# Substitutions in a minibinder against an Exiguobacterium BsuPI domain protein

The target is an intracellular proteinase inhibitor BsuPI domain-containing protein from Exiguobacterium, possibly a single domain of it.

Target sequence: MKKWLLIPMILYLTGCMIQPQSGSETNETSFKGTTKEGLVFEYKLTNTGDHAFDVVARSGHLLNVIVRESKSRTVVFDSRKQQSKTSQQKKRVKASETVVLKQTVQGGTIEPGTYDIEYLVEEKEKNSDSSSSVEDMEEKLK

Starting binder sequence: QYYIELRNRASFVLNPADLAAAEAEMRAYAAELRRRGEPYSDLRQRRLPGGVVFQVPRRARRVRRRRQ

Modelled complex:
Amino acid sequence: MKKWLLIPMILYLTGCMIQPQSGSETNETSFKGTTKEGLVFEYKLTNTGDHAFDVVARSGHLLNVIVRESKSRTVVFDSRKQQSKTSQQKKRVKASETVVLKQTVQGGTIEPGTYDIEYLVEEKEKNSDSSSSVEDMEEKLK
Amino acid sequence: QYYIELRNRASFVLNPADLAAAEAEMRAYAAELRRRGEPYSDLRQRRLPGGVVFQVPRRARRVRRRRQ
């Protein structure tokens, strides 16, 4: 066994790009299941800011997933072409809230192989009218 | 409004004879991302019923969808 203290230090030193993607959210993607039984693609989103925002449906889905064979570039699944059974057009994500968006693929749709998986989520910025600065009732008086 | 795109590459391997080739391909992909300076997580391997999955997760990209 070796000393692992250096490993944490190395990870720290590479953190100059600490993930500034949104500045107010983090995300994680995963999937469950098998190609034979079916796959559930998940997109876990946490609002780390102090203002709510909306995830907005596109093509009837809050999460869209496109699966494309890596070599041929052939699309083997595209959720945007699937009928949506839900009428949910958006989902509000409150400050500090975590939500999990899901997209399913019926078993047998995707064969074993190598694929590029693209997760697409559309967000609407928080209500701009809620930026209290508008009322700046000279807010601050002092 | 903006669109968050996250691309992962995954290899679902059913036939054990294909494991070494699939792993080599996926490691080459990760190395190419590193050479380009693109954000990514290291190669992961998972055992699932009926097979093995190799995966290279990537960091999200925010794509500004302006309304113009």
């Amino acid at each position: 066994m070796k000393k692992w203290l250096l490993i944490p230090m190395i990870l720290y030193l590479t953190g100059c790009m600490i993930q500034p993607q949104s500045g107010s959210e983090t995300n994680e993607t995963s999937f469950k299941g098998t190609t034979k039984e079916g796959l559930v693609f998940e997109y876990k989103l946490t609002n780390t800011g102090d203002h709510a925002f909306d995830v907005v449906a596109r093509s009837g889905h809050l999460l869209n997933v496109i699966v494309r064979e890596s070599k041929s570039r052939t699309v083997v699944f595209d959720s945007r072409k699937q009928q949506s059974k839900t009428s949910q057009q958006k989902k509000r994500v409150k400050a500090s809230e975590t939500v999990v968006l899901k997209q399913t693929v019926q078993g047998g749709t995707i064969e074993p192989g190598t694929y590029d998986i693209e997760y697409l989520v559309e967000e609407k910025e928080k209500n701009s009218d809620s930026s209290s600065s508008v009322e700046d009732m000279e807010e601050k008086l002092k | 409004q903006y669109y968050i795109e996250l691309r992962n590459r995954a290899s679902f391997v059913l036939n054990p004879a294909d494991l070494a080739a699939a792993e080599a391909e996926m490691r080459a992909y990760a190395a190419e991302l590193r050479r380009r300076g693109e954000p990514y997580s290291d190669l992961r391997q998972r055992r699932l019923p009926g097979g093995v999955v190799f995966q290279v997760p990537r960091r999200a990209r925010r794509v500004r969808r302006r309304r113009q």

All structures and binding effects here are computational predictions, with no experimental measurements behind them.

## 1. p.Tyr3Gln and p.Ala60Val

With p.Tyr3Gln and p.Ala60Val included, the binder is predicted to track its parent, the starting design, closely. Tyr3, in the binder's first strand, lies against target Arg58, Leu120, Val121 and Glu122; glutamine only brushes the last three. Loop residue 60 grazes target Asn27 either way. Binder Leu6 gains contact with target Tyr43, while binder Arg62 loses target Ser22. These changes may offset each other, and neither substitution is kept.

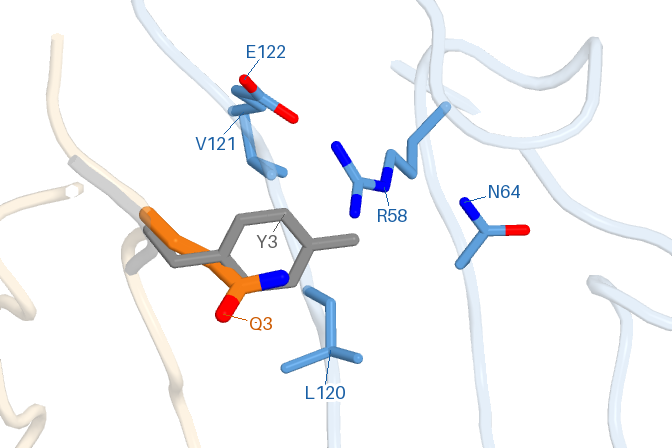
The p.Tyr3Gln site, with the old side chain gray, the new one orange, and target residues including Arg58, Leu120 and Glu122 blue. Each close-up shows one of several predicted models, with close polar atoms joined by dashes; the text follows the consensus of the predictions, so the two can differ.

## 2. p.Ala60Pro and p.Arg61Glu

Taken together, p.Ala60Pro and p.Arg61Glu are a predicted loss for binding. Proline sits closer against target Asn27 than alanine does, while binder residue 61 has no stable target partner in either form. The binder shifts, bringing its Leu48 onto target Phe31. A stiffer loop or the reversed charge could be responsible, and both are dropped.

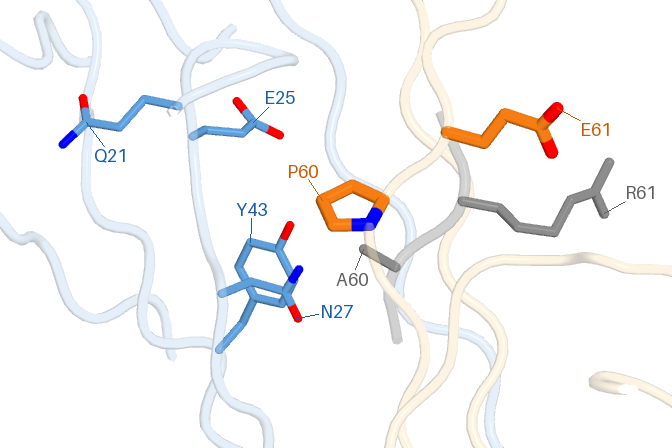
The p.Ala60Pro and p.Arg61Glu sites, with target Gln21, Glu25, Asn27 and Tyr43.

## 3. p.Ser11Tyr and p.Ala60Tyr

Swapped into the parent, p.Ser11Tyr and p.Ala60Tyr severely impair modelled binding. Binder Ser11 nestles against target Thr114 and hydrogen-bonds to it, a short-range interaction that tyrosine's distant hydroxyl is unlikely to reproduce. The variant cannot be placed reliably on the target, however, and either ring could be at fault. The parent stands.

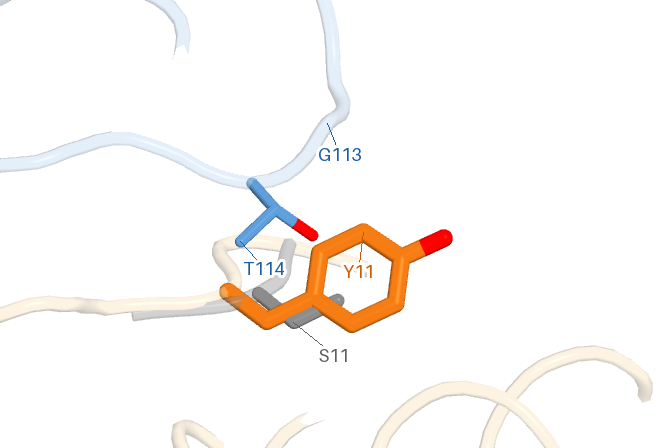
The p.Ser11Tyr substitution beside target Gly113 and Thr114.

## 4. p.Ala60Leu

Carrying p.Ala60Leu, the binder is expected to bind less readily. Although larger, leucine loses alanine's faint contact with target Asn27, and the binder moves. Its Leu6 gains target Tyr43 and its Arg62 loses target Ser22, but both changes also occur in design 1 at no net cost. The contacts leave this loss largely unexplained, and Ala60 stays.

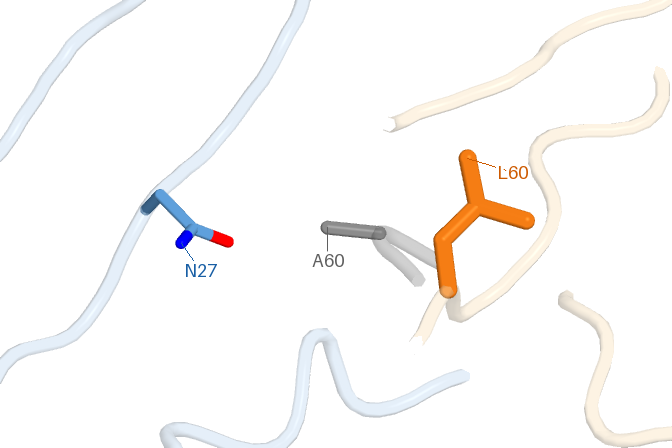
The p.Ala60Leu substitution with target Asn27.

## 5. p.Tyr2Lys and p.Arg9His

In the model, p.Tyr2Lys and p.Arg9His render the binder less sticky toward the target. Binder Tyr2 rests on target Glu125 and pairs its backbone with Glu123. Binder Arg9 touches target Ser70 and Thr114 and forms a salt bridge with Asp116, which the shorter, mostly neutral histidine would probably lose. With no dependable structure and two substitutions, the cause remains open. Neither is retained.

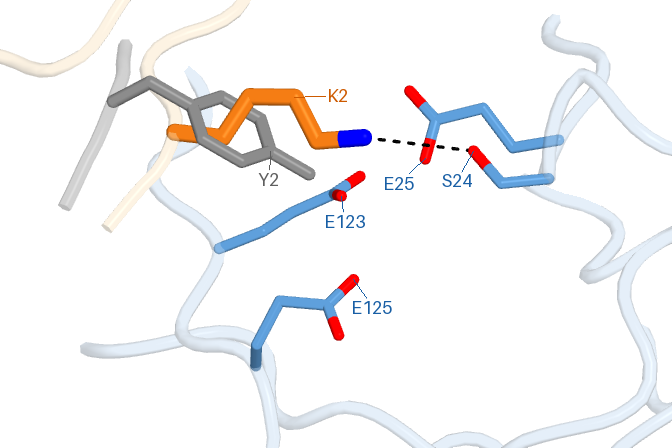
The p.Tyr2Lys substitution with target Ser24, Glu25, Glu123 and Glu125.

## 6. p.Gln1His and p.Ser11Thr

As long as p.Gln1His and p.Ser11Thr are both included, the binder is predicted to underperform the parent. Binder Gln1 originally touches target Lys124, and binder Ser11 bonds to target Thr114; the new contacts are uncertain. Threonine preserves the hydroxyl but adds a methyl group that might crowd the site, though histidine may also contribute. Both are discarded.

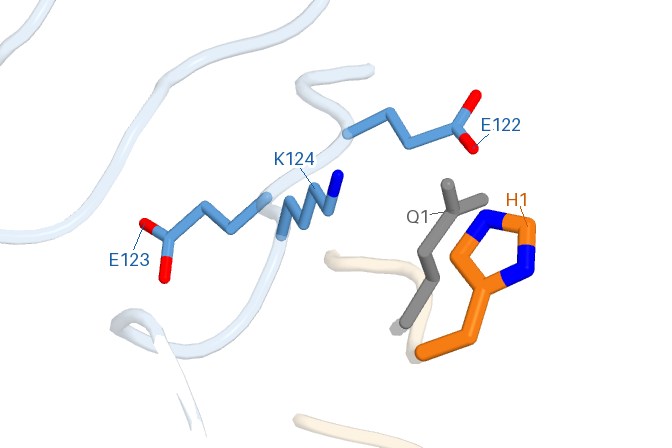
The p.Gln1His variant overlaid on the parent's pose, with target Glu122, Glu123 and Lys124.

## 7. p.Ser11Thr and p.Ala60Thr

The pairing of p.Ser11Thr with p.Ala60Thr reads as a computed loss for binding. Again the bound arrangement is unresolved. Every replacement of binder Ser11 so far accompanies a loss, suggesting that a small hydroxyl side chain suits target Thr114. Each comes with a second substitution, so this remains an inference. The parent is unchanged.

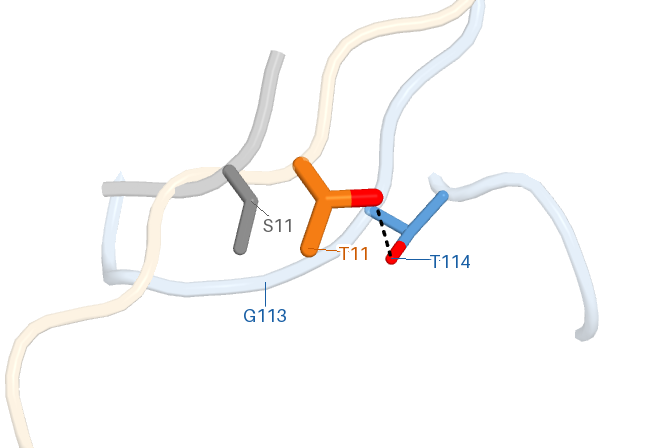
The p.Ser11Thr substitution beside target Gly113 and Thr114.

## 8. p.Leu6His

Introduced into the parent, p.Leu6His impairs predicted binding. Histidine keeps leucine's contact with target Thr29 and its backbone hydrogen bond to Tyr119, while a shift brings binder Leu48 onto target Phe31. No lost contact explains the result. A polar ring may simply cost more to remove from water than leucine does, and Leu6 is retained.

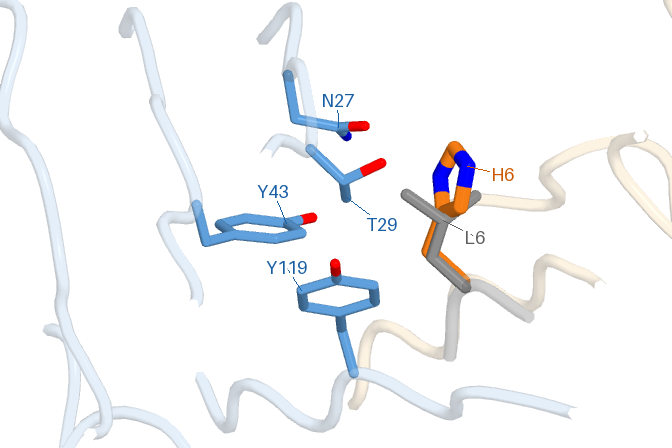
The p.Leu6His substitution among target Asn27, Thr29, Tyr43 and Tyr119.

## 9. p.Arg9Trp

Given p.Arg9Trp alone, the binder is expected to bind far less readily. No trustworthy placement emerges. Tryptophan removes a positive charge near target Arg73, but it is bulky and cannot form the salt bridge to target Asp116. Arginine's reach and charge pairing plausibly outweigh the nearby repulsion, and it stays.

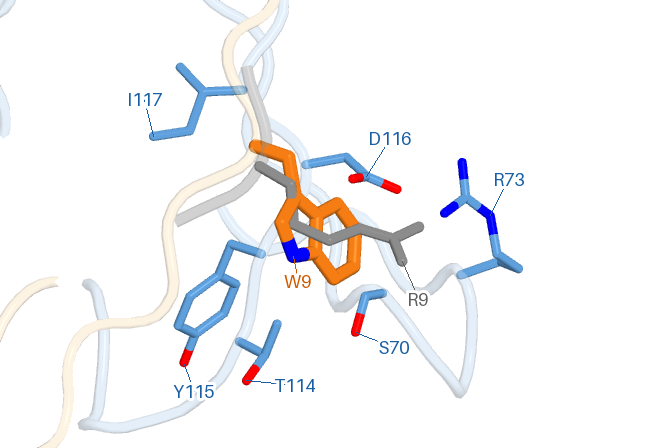
The p.Arg9Trp variant overlaid on the parent's pose, with target Ser70, Arg73, Thr114 and Asp116.

## 10. p.Phe12Leu

By computation, p.Phe12Leu makes the binder less sticky toward the target. Binder Phe12 fits among target Phe31, Thr35, Leu39 and Tyr115, with a backbone hydrogen bond to Gly113. Leucine is also hydrophobic, so the ring's size and flat shape probably matter, although the variant's geometry is too uncertain to confirm this. Phenylalanine remains.

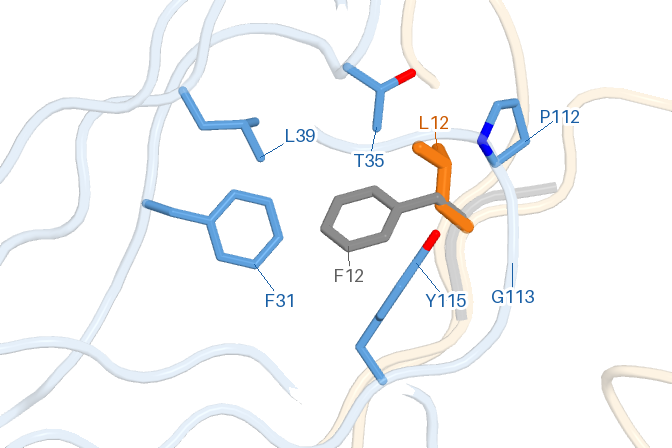
The p.Phe12Leu variant overlaid on the parent's pose, with target Phe31, Thr35, Leu39 and Tyr115.

## 11. p.Arg9Pro and p.Arg59Ala

With p.Arg9Pro and p.Arg59Ala included, the binder is predicted to fall far behind the parent. Its position on the target is unresolved. Binder Arg59 only skims target Gln19 in the parent, so proline is the likelier cause: it cannot pair with target Asp116, and its constrained backbone fits poorly within a strand. Neither substitution goes forward.

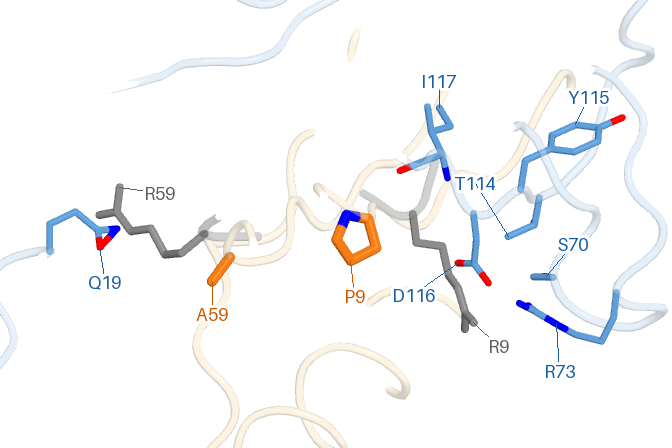
The p.Arg9Pro and p.Arg59Ala variant overlaid on the parent's pose, with target Gln19, Arg73 and Asp116.

## 12. p.Ala10Gly

On its own, p.Ala10Gly is a large predicted loss for binding. Binder Ala10 makes a backbone hydrogen bond with target Tyr115. Glycine could in principle do the same, yet no reliable complex results. Its flexibility probably makes the strand harder to hold in a pairing conformation. Alanine is kept.

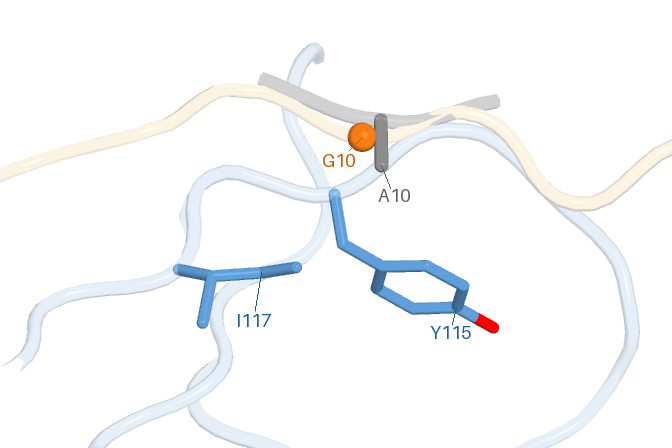
The p.Ala10Gly substitution with target Tyr115 and Ile117.

## 13. p.Glu5Ser

Swapped into the parent, p.Glu5Ser greatly boosts modelled binding. Binder Glu5 leans on target Leu120 but holds its negative charge close to target Glu118. Neutral serine hydrogen-bonds to that glutamate instead. Turning repulsion into attraction likely explains the gain, even though the Leu120 contact goes and the binder shifts, separating its Arg62 from target Ser22. This design becomes the parent.

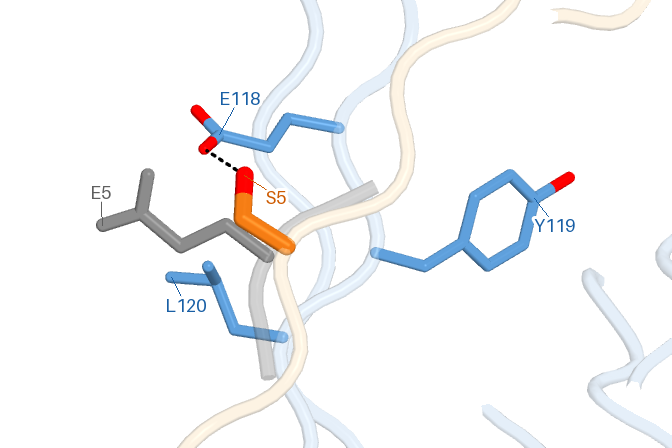
The p.Glu5Ser substitution with target Glu118, Tyr119 and Leu120.

## 14. p.Ile4Phe and p.Ala60Pro

Bearing p.Ile4Phe and p.Ala60Pro, the binder is expected to bind much less readily than the new parent. Phenylalanine keeps isoleucine's backbone bond to target Val121 and contact with Glu123, and also reaches Glu25. Proline settles against target Asn27. Yet the binder moves, and its Arg7 no longer lies against target Glu118. The added contacts may come at the expense of the strand's fit, and both substitutions are dropped.

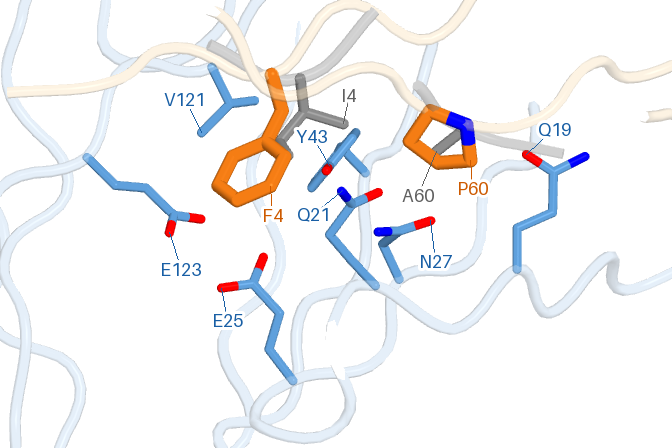
The p.Ile4Phe and p.Ala60Pro sites, with target Glu25, Asn27, Val121 and Glu123.

## 15. p.Arg59Ser and p.Arg65Tyr

In the model, p.Arg59Ser and p.Arg65Tyr leave the binder less sticky toward the target. In this parent, binder Arg59 grazes target Trp4 and Gln19, while binder Arg65 forms a salt bridge with target Glu122 despite lying near target Arg58. Neither replacement holds a lasting contact, and the binder shifts. The missing bridge is a plausible cause, though not isolated. Both arginines stay.

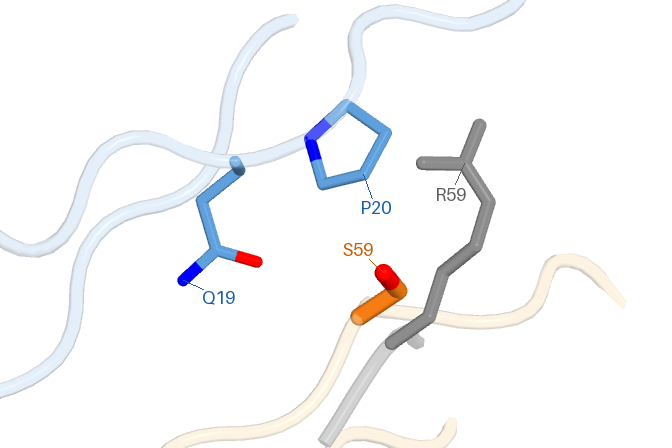
The p.Arg59Ser site, with the parent overlaid on the new pose near target Gln19 and Pro20.

## 16. p.Gly50Tyr

As long as it includes p.Gly50Tyr, the binder is predicted to underperform the parent. The loop glycine scarcely reaches target Thr34, whereas tyrosine contacts Thr34 and Glu37 and hydrogen-bonds to the latter. The binder shifts, and its Leu6 meets target Tyr43. These gains do not explain a loss; perhaps the loop needs glycine's backbone freedom. Gly50 remains.

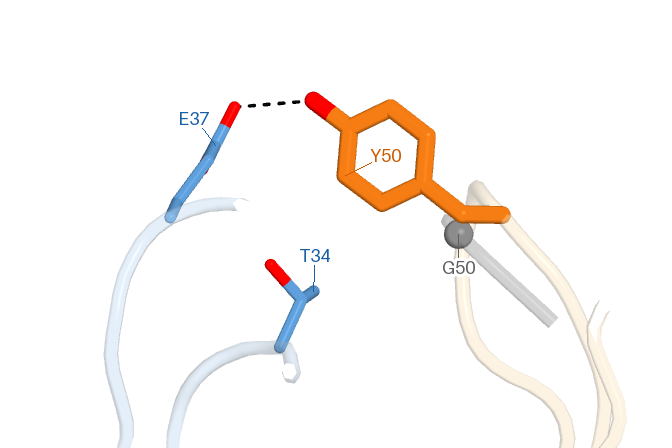
The p.Gly50Tyr site, with the parent overlaid on the new pose near target Thr34 and Glu37.

## 17. p.Tyr2Lys and p.Phe12Val

Together, p.Tyr2Lys and p.Phe12Val are a heavy computed loss for binding. The strand pairing slips by two residues: binder positions 2, 4 and 12 exchange their target backbone partners Glu123, Val121 and Gly113 for Glu125, Glu123 and Tyr115. Valine still touches target Phe31, Tyr115 and Ile117 but misses Thr35 and Leu39. Binder Ser5 and Leu6 lose target Glu118 and Thr29, respectively. One or both aromatic residues may help set the alignment, and both are retained.

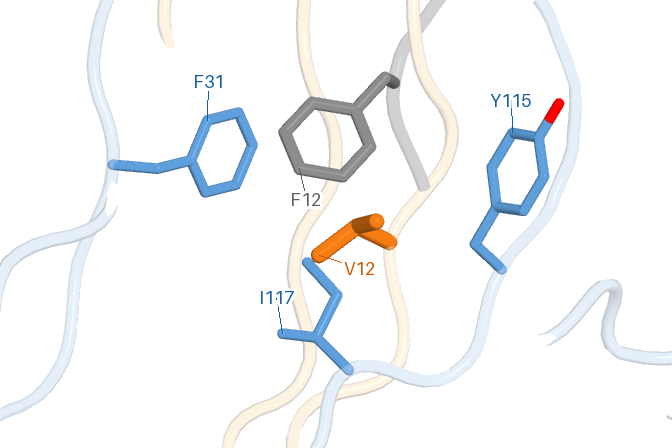
The p.Phe12Val site, with the parent overlaid on the new pose near target Phe31, Tyr115 and Ile117.

## 18. p.Leu14Glu and p.Arg46Ala

Placed in the parent, p.Leu14Glu and p.Arg46Ala boost predicted binding. Glutamate, in the loop after the first strand, keeps leucine's contact with target Pro112 and adds a hydrogen bond to Thr35. Alanine, in the second strand, gives up arginine's bond to the backbone of target Phe31. As the binder resettles, its Tyr2 engages target Glu123 more fully and its Ile4 reaches target Glu25. The new bond or the repositioning may help, but neither substitution can be credited alone. Both are kept.

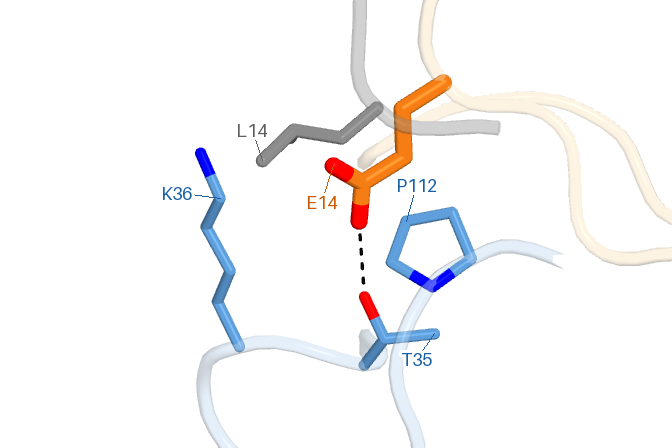
The p.Leu14Glu substitution with target Thr35, Lys36 and Pro112.

## What this target wants from a binder

Design 18 is the best overall, carrying p.Glu5Ser, p.Leu14Glu and p.Arg46Ala. It is predicted to bind far better than the starting design, with a confidently modelled interface.

Final binder sequence: QYYISLRNRASFVENPADLAAAEAEMRAYAAELRRRGEPYSDLRQARLPGGVVFQVPRRARRVRRRRQ

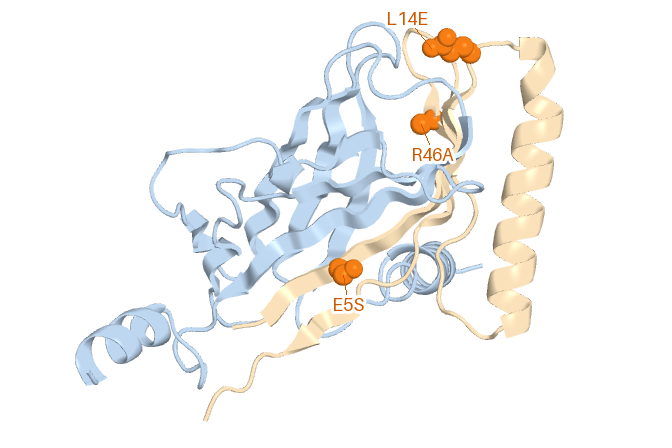
The final complex, with the target pale blue, the binder pale orange and side chains that differ from the start as orange spheres.

The predictions favor a binder strand, residues 2 to 12, whose even positions pair backbones with the target strand from Glu123 back to Gly113. Along it, they prefer a small neutral hydrogen-bond donor at 5 facing target Glu118, leucine at 6 against target Thr29, and arginine at 9 for target Asp116. Position 12 suits an aromatic ring among target Phe31, Thr35, Leu39 and Tyr115. Binder Arg7 and Asn8, never varied, add polar contacts with target Glu118 and Thr29.

More tentatively, since these were changed only in pairs, the predictions support binder Tyr2, Ile4 and Ser11, and Glu14 together with Ala46. They disfavor a negative charge beside target Glu118, glycine or proline within the pairing strand, and extra bulk such as tyrosine at binder loop position 50 or leucine at 60.